A binder for this site on Suppressor of fused protein (SUFU) from Nocardia faces a mixed chemical problem. Loops, helices and a strand edge present nonpolar side chains alongside polar groups, and any polar group that gives up its water needs a new partner.

The target sequence is: MSVTDTDETDVYERYEARMWDLHNDVWNAWGRIDQGISAPRYQSKFIPAELWAQMGVNEPAPPTIRQPSHRVVRNAHGTVVTSLGLSFPAEWSDADPTNGVEVEVYAASRDLPADASFGDVMTSWLGQLVAAISSTVSQHGFRFADNLAHYGTLSMGLGGLDFPDSARGRYVDENGHVTALLGLEDDVFPRTVDGPLSRFRMVNVKLLTVAESGYCVDGDRGVEQARAEIAELLVAQGDPLWSSLDRPSVV

The starting design, a minibinder of 69 residues, is: KRYVRIVLIFEDEITKEIRYLIQVIDIDNGKEIIKNAWAIVDKDGNVEIVSDDEEAKRYARILIDYILE

Predicted structure:
Amino acid sequence: MSVTDTDETDVYERYEARMWDLHNDVWNAWGRIDQGISAPRYQSKFIPAELWAQMGVNEPAPPTIRQPSHRVVRNAHGTVVTSLGLSFPAEWSDADPTNGVEVEVYAASRDLPADASFGDVMTSWLGQLVAAISSTVSQHGFRFADNLAHYGTLSMGLGGLDFPDSARGRYVDENGHVTALLGLEDDVFPRTVDGPLSRFRMVNVKLLTVAESGYCVDGDRGVEQARAEIAELLVAQGDPLWSSLDRPSVV
Amino acid sequence: KRYVRIVLIFEDEITKEIRYLIQVIDIDNGKEIIKNAWAIVDKDGNVEIVSDDEEAKRYARILIDYILE
């Protein structure tokens, strides 16, 4: 173990500990943080290249940043699933250090029972949605944050998530895909946070209906304009940062 | 092209379950479609695969069997 590595490790360990405190402060202002927590575990086992070949698939590139953990936060109104780790301190070869890729992602819903266990929440559509999106952001890195800043909102389509049968046709399309709108803000949910190395954004994930998703991609208007129109309609509907499988479509 | 990857590995500190998020990514004519499966391994080594997508479940089973061998 190198002595020089010890000094730099201590600084980044302190910054990571600071991020835990900061995330606690942010979410304790909104609700109670559930005791359950994923322990972030970085991949230590290599899948051999021949297994990928036997499965007939390409070997994936490494992610841009370590996979996040996830936490559950609850208040009198509902449940949040949030990532934690996309904003952990990171060094870059050609840039100043940052708080990771300068985002964390979360979604909120009133659909889940107030007494659902951590495991039940993380296995639900809500937990699956956030985990799948946060892992995709881990892969995309700063391109995600840059695009979000440039366009204001983004949308993301996802398949293979396990949604209740009642969501089929309304939220889950005929191919098994759901769509999320990312980046809506209000003055109740967390937004921009000052980390020890850089600012990062708490990005809301809003589940769209099949009709809302179709509106964003099928019209003659640009995707940016369509997303802005959906965002305005969601605000007018009320509770724009809450996701639900029972919410009526705005289009 | 098709990629399959394990994108998230975490352990619940209370239940000691280890959860793997597996993604199957199809890229066709610039379109990316991501299909997900969870492999949930309890403290006793029992595995549950959670997904509406049968291909994602198949790949998750292959990968989790390799990981746990």
């Amino acid at each position: 173990m190198s002595v020089t590595d010890t000094d730099e490790t201590d600084v980044y360990e302190r910054y990571e500990a600071r991020m835990w405190d900061l995330h606690n402060d942010v979410w304790n202002a909104w609700g109670r943080i559930d005791q359950g927590i994923s322990a972030p575990r970085y991949q230590s086992k290599f899948i051999p290249a021949e297994l990928w070949a036997q499965m007939g698939v390409n070997e994936p590139a490494p992610p841009t940043i370590r996979q996040p953990s996830h936490r559950v936060v609850r208040n009198a109104h509902g449940t949040v699933v949030t990532s934690l780790g996309l904003s952990f301190p990171a060094e870059w070869s050609d840039a100043d250090p940052t708080n990771g890729v300068e985002v964390e992602v979360y979604a909120a819903s009133r659909d889940l029972p107030a007494d659902a266990s951590f495991g039940d929440v993380m296995t639900s559509w809500l937990g699956q949605l956030v985990a799948a999106i946060s892992s995709t952001v881990s892969q995309h890195g700063f391109r995600f944050a840059d695009n979000l800043a440039h366009y204001g909102t983004l949308s993301m389509g996802l398949g293979g998530l396990d949604f209740p049968d009642s969501a089929r046709g309304r939220y889950v399309d005929e191919n098994g895909h759901v769509t999320a709108l990312l980046g809506l803000e209000d003055d109740v949910f967390p937004r921009t946070v000052d980390g020890p190395l850089s600012r990062f954004r708490m990005v809301n994930v809003k589940l769209l209906t099949v009709a809302e998703s179709g509106y964003c991609v099928d019209g003659d208007r640009g995707v940016e304009q369509a997303r802005a129109e959906i965002a305005e309609l969601l605000v007018a509907q009320g509770d724009p940062l809450w996701s639900s499988l029972d919410r009526p479509s705005v289009v | 092209k098709r990629y399959v990857r394990i994108v998230l590995i975490f352990e619940d500190e209370i239940t000691k379950e280890i959860r793997y998020l597996i993604q199957v990514i199809d890229i066709d004519n610039g379109k990316e479609i991501i299909k997900n499966a969870w492999a949930i391994v309890d403290k006793d080594g029992n595995v549950e695969i959670v997904s509406d997508d049968e291909e994602a479940k198949r790949y998750a089973r292959i990968l989790i069997d390799y990981i746990l061998e």

All structures and outcomes here are computed, and none has been measured. Mutations are always in the binder, and each trial is compared with the current lead, initially the starting design.

Trial 1 makes E11Q. Binder E11 forms a salt bridge with target R41 and a backbone hydrogen bond with target A39. The variant is a poorer predicted binder and has no reliably modelled pose. Glutamine keeps the length but drops the charge, so the missing salt bridge is the likely cause.

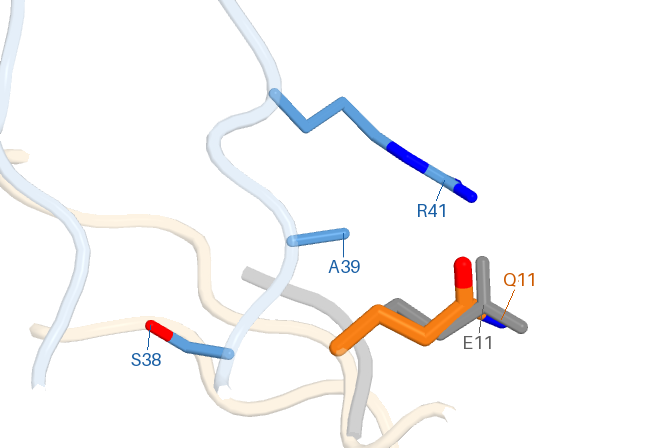
E11Q, with the old side chain in gray, the new one in orange, and target S38, A39 and R41 in blue. Here and below, any dashes link polar atoms that lie close in one sampled model; some don't hold up in repeat predictions, and the text doesn't count them.

Trial 2 combines Y3N/I34P. Y3 rests against target N58 and E59, while I34 pairs its backbone with target G159. Binding is predicted to weaken sharply, and no clear pose emerges. Proline lacks an amide hydrogen and may disrupt strand pairing, although losing the aromatic ring could also contribute.

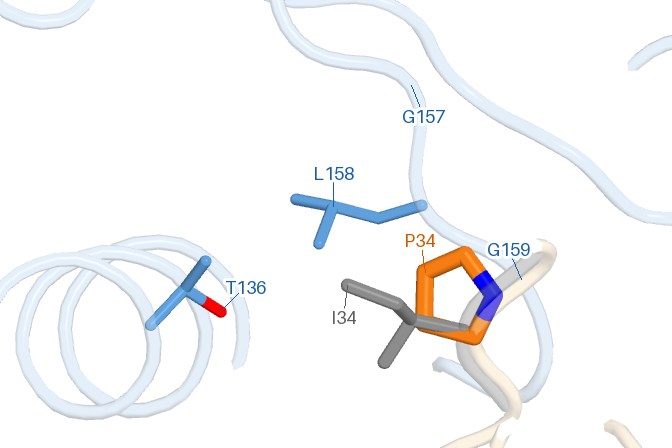
I34P beside target G157, L158 and G159.

In trial 3, V7R replaces a valine that touches target S135 and hydrogen-bonds through its backbone to target Q67. This is a much poorer predicted binder, with no dependable placement. A long, charged side chain probably does not fit here.

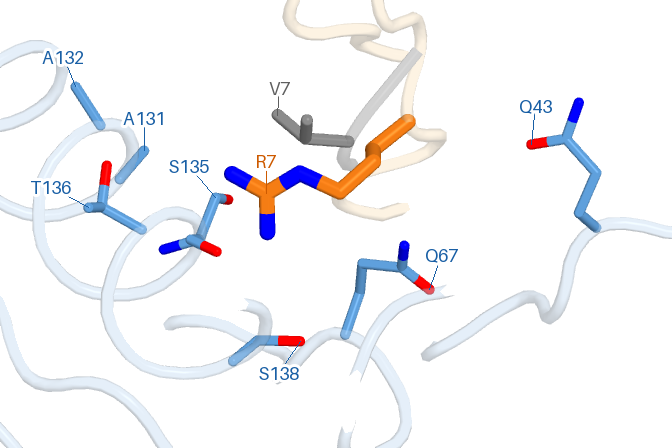
V7R among target Q43, Q67 and S135.

Trial 4 tests F10Q/D52S. F10 lies against target S38, and D52 forms a salt bridge with target R168 but sits near the like charge of target D162. The pair is predicted to strengthen binding, and this variant becomes the current lead. Q10 hydrogen-bonds to S38, while S52 bonds to the backbone of target G160 and L161. New polar partners and relief of repulsion are both plausible reasons, which this trial cannot separate.

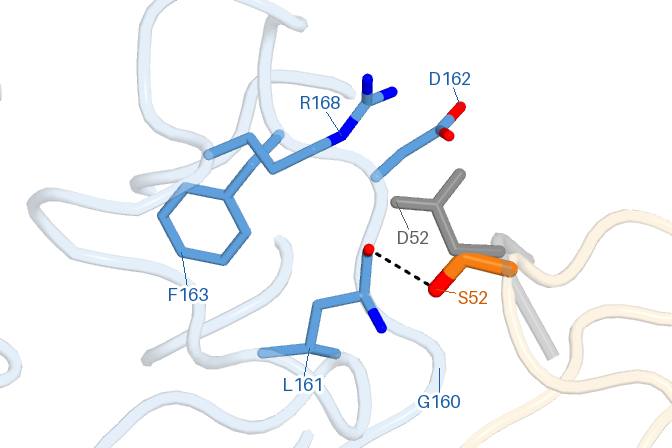
D52S near target G160, L161, D162 and R168.

Trial 5 introduces R2I/R19G. R2 contacts target V57 and pairs its backbone with target N58, whereas R19 only grazes target T123. The result is a much poorer predicted binder. I2 preserves the old contacts and G19 has no lasting ones, which hardly explains so large an effect. Glycine may destabilize the binder's third strand.

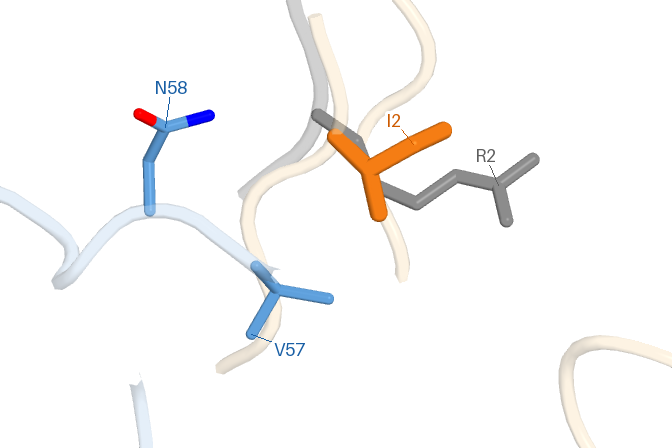
R2I beside target V57 and N58.

Trial 6 makes L21Q/Y66M. L21 brushes target A131, A132 and S135, and Y66, on the binder's helix, nestles against target K45, I47, P48 and L51. Predicted binding weakens greatly, leaving the pose uncertain. Methionine may cover this largely nonpolar patch less well than a ring, and glutamine may be costly to bury.

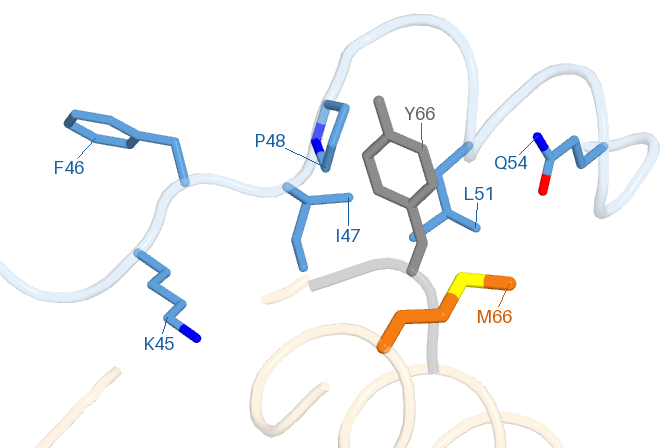
Y66M with target K45, I47, P48 and L51.

Trial 7, V7I, returns to the valine beside target Q67 and S135. Adding this single methylene gives a far poorer predicted binder. I7 touches Q67 but loses the backbone hydrogen bond and the S135 contact. Together with V7R, this suggests little room for anything larger than valine.

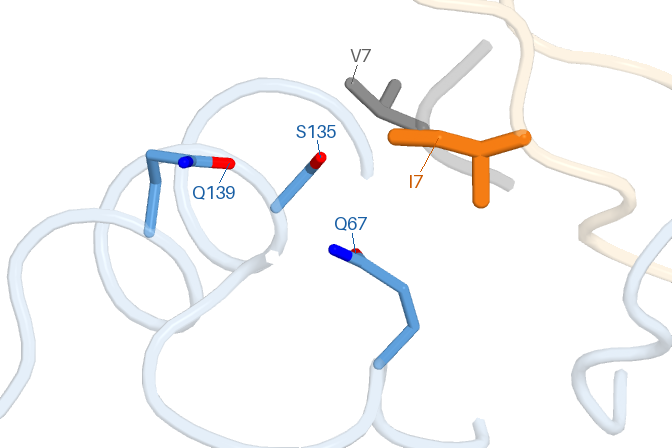
V7I near target Q67, S135 and Q139.

In trial 8, R2L/E32Y changes the arginine lying along target V57 and N58 and a glutamate that hydrogen-bonds to target H140. The mutations are predicted to weaken binding severely, and the binder cannot be placed with confidence. Tyrosine may be a poor substitute for the carboxylate beside histidine, but the loss of R2 could matter too.

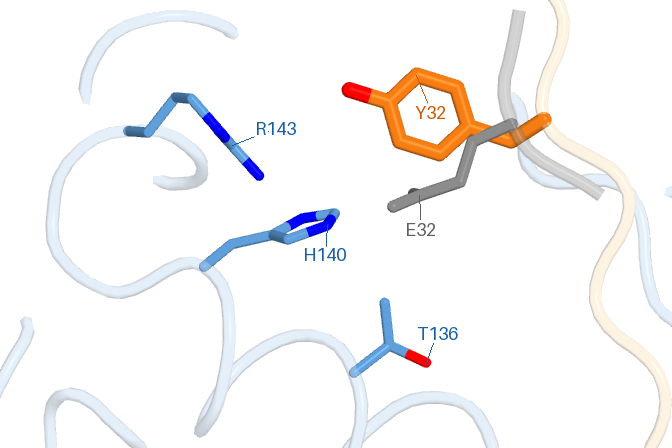
E32Y beside target T136, H140 and R143.

Trial 9 tests L8T/I67T. L8 sits against target Q67 and H70, and binder I67 against target Q43. The variant is a much poorer predicted binder, without a settled pose. Both threonines are smaller and more polar than the residues they replace, so reduced nonpolar packing is a reasonable inference.

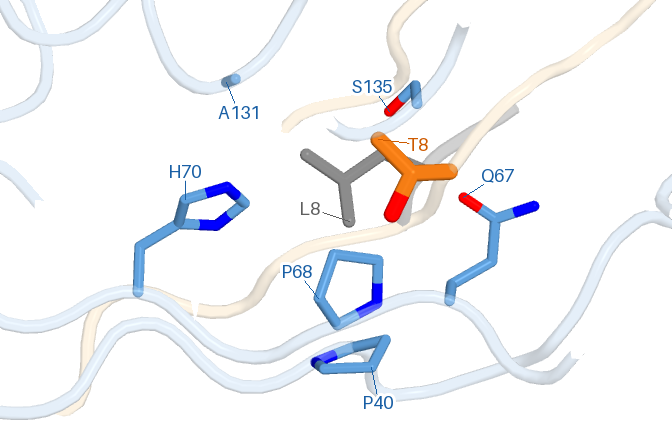
L8T among target P40, Q67 and H70.

Trial 10 pairs R2Y/I9S. R2 adjoins target V57 and N58, while I9 touches target R41, Y42 and Q43 and bonds through its backbone to R41 and Q67. The combination is predicted to weaken binding. The binder shifts, with Y2 keeping V57 but losing N58, and S9 hydrogen-bonding to the backbone of target A39 and R41. Those bonds apparently do not offset the loosening of the binder's first strand.

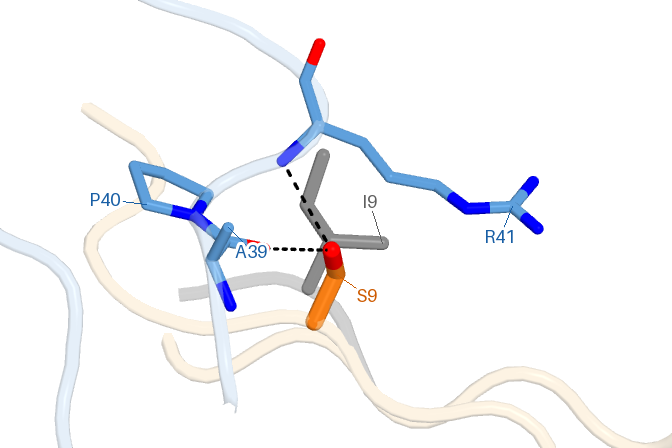
I9S with target A39, P40 and R41.

Trial 11 makes L8D/S52T, altering the leucine against target Q67 and H70 and the serine bonded to target G160 and L161. A far poorer predicted binder results, with no trustworthy pose. Aspartate may bury an unpaired charge, and threonine's extra methyl may crowd the target loop.

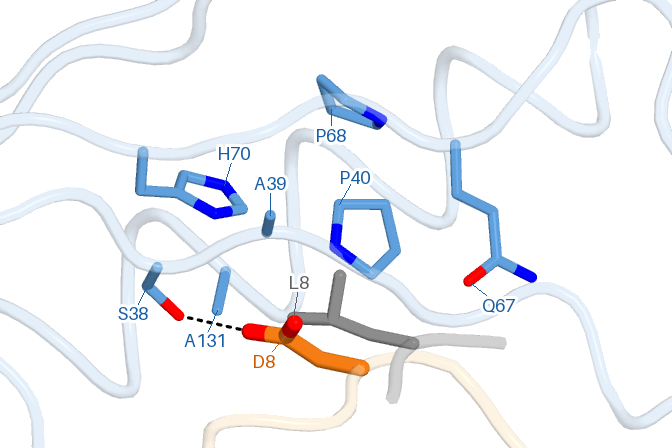
L8D near target P40, Q67 and H70.

In trial 12, Q10F restores phenylalanine where glutamine hydrogen-bonds to target S38. This is predicted to weaken binding greatly. The ring contacts target S38 and M122, but backbone hydrogen bonds from binder V7 and I9 disappear. Because S52 stays, the comparison isolates a benefit of Q10, whose amide probably helps seat the adjoining loop.

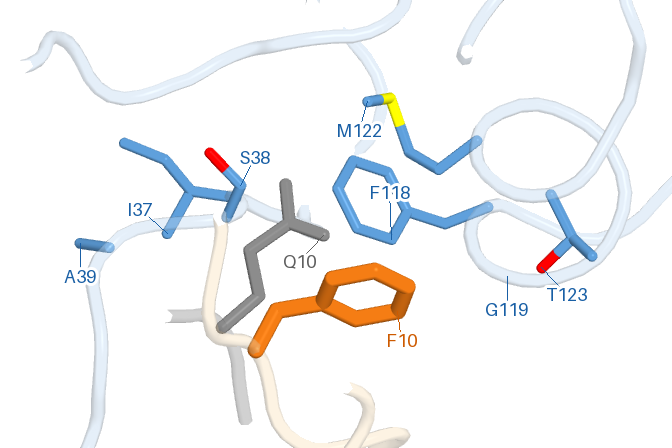
Q10F beside target S38, A39 and M122.

Trial 13 combines I9L/N36D. I9 lies along target R41, Y42 and Q43, and N36 hydrogen-bonds to the backbone of target G159 and touches L161. The variant is a much poorer predicted binder whose placement is unresolved. Aspartate's side chain cannot donate a hydrogen bond as asparagine's does, and leucine's different branching may suit the loop poorly.

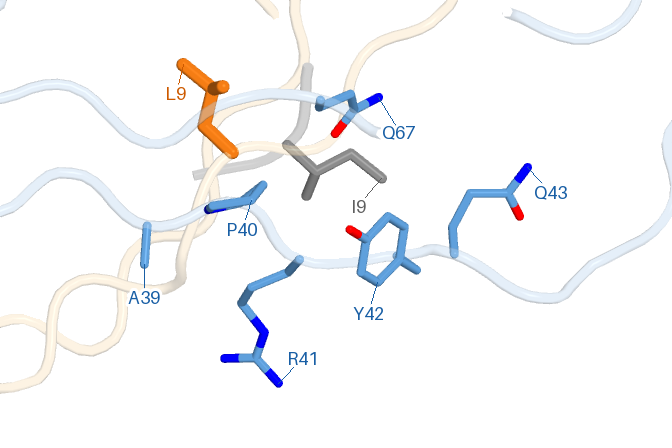
I9L with target R41, Y42, Q43 and Q67.

Trial 14, I9G, removes the side chain that meets target R41, Y42 and Q43. The mutation is predicted to strengthen binding greatly and is carried into the current lead. G9 keeps the backbone bond to R41, binder L8 trades target H70 for P40, and binder R5 gains a bond to the backbone of target S135. Glycine's small size and backbone freedom may let the loop settle more favorably, even though V7 loses its hydrogen bond to target Q67.

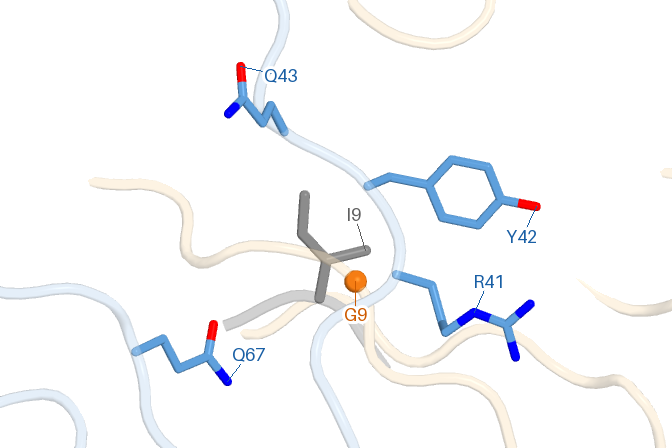
I9G beside target R41, Y42, Q43 and Q67.

Trial 15 applies Q10F next to that glycine. Here Q10 hydrogen-bonds to target S38 and the backbone of P68, and touches A39 and P40. The variant is a far poorer predicted binder. F10 contacts target S38, H70, M122 and A131, but its ring cannot replace the amide's hydrogen bonds, which seem to matter more than added nonpolar surface.

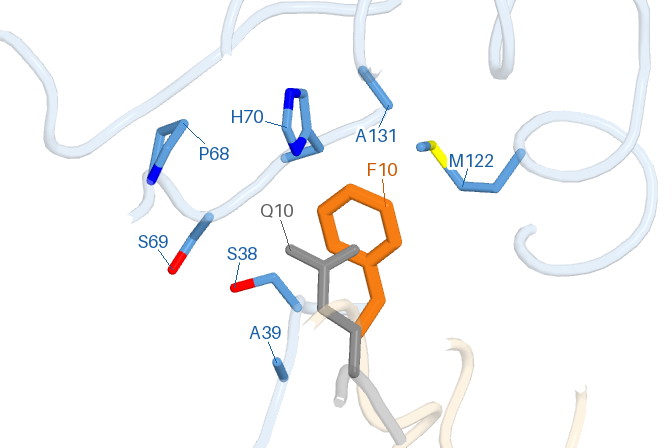
Q10F among target S38, H70, M122 and A131.

The best design overall carries I9G/F10Q/D52S and is a far better predicted binder than the start, with a confidently modelled interface.

Its sequence is: KRYVRIVLGQEDEITKEIRYLIQVIDIDNGKEIIKNAWAIVDKDGNVEIVSSDEEAKRYARILIDYILE

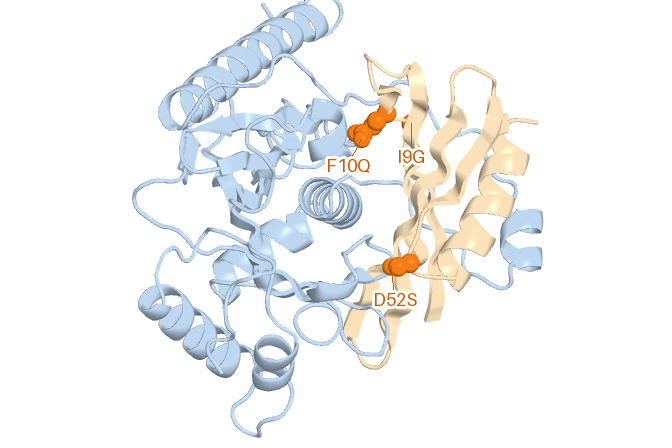
The final complex, with the target in pale blue, the binder in pale orange and the side chains that differ from the start as orange spheres.

The predictions favor a binder that meets SUFU's loop from S38 to Q43 with glycine at position 9, a hydrogen-bonding glutamine at 10 and a negative charge at 11 facing target R41, while keeping a compact valine at 7. Single mutations support each of these choices.

The other preferences rest on modelled contacts and paired mutations, so they are less certain. Binder R2 pairs with the backbone of target N58, and binder I34, N36 and S52 follow the target backbone from G157 to L161. Binder E32 supplies a polar partner for target H140, and L8 provides nonpolar packing against target P40. Hydrophobic and aromatic side chains at binder positions 4, 59, 63 and 66 cover target I47, L51, W52, M55 and V57. The predictions argue against extra bulk at 7, phenylalanine at 10 and losing the charge at 11, and more tentatively against polar residues at 8, proline at 34 and removing the ring at 66.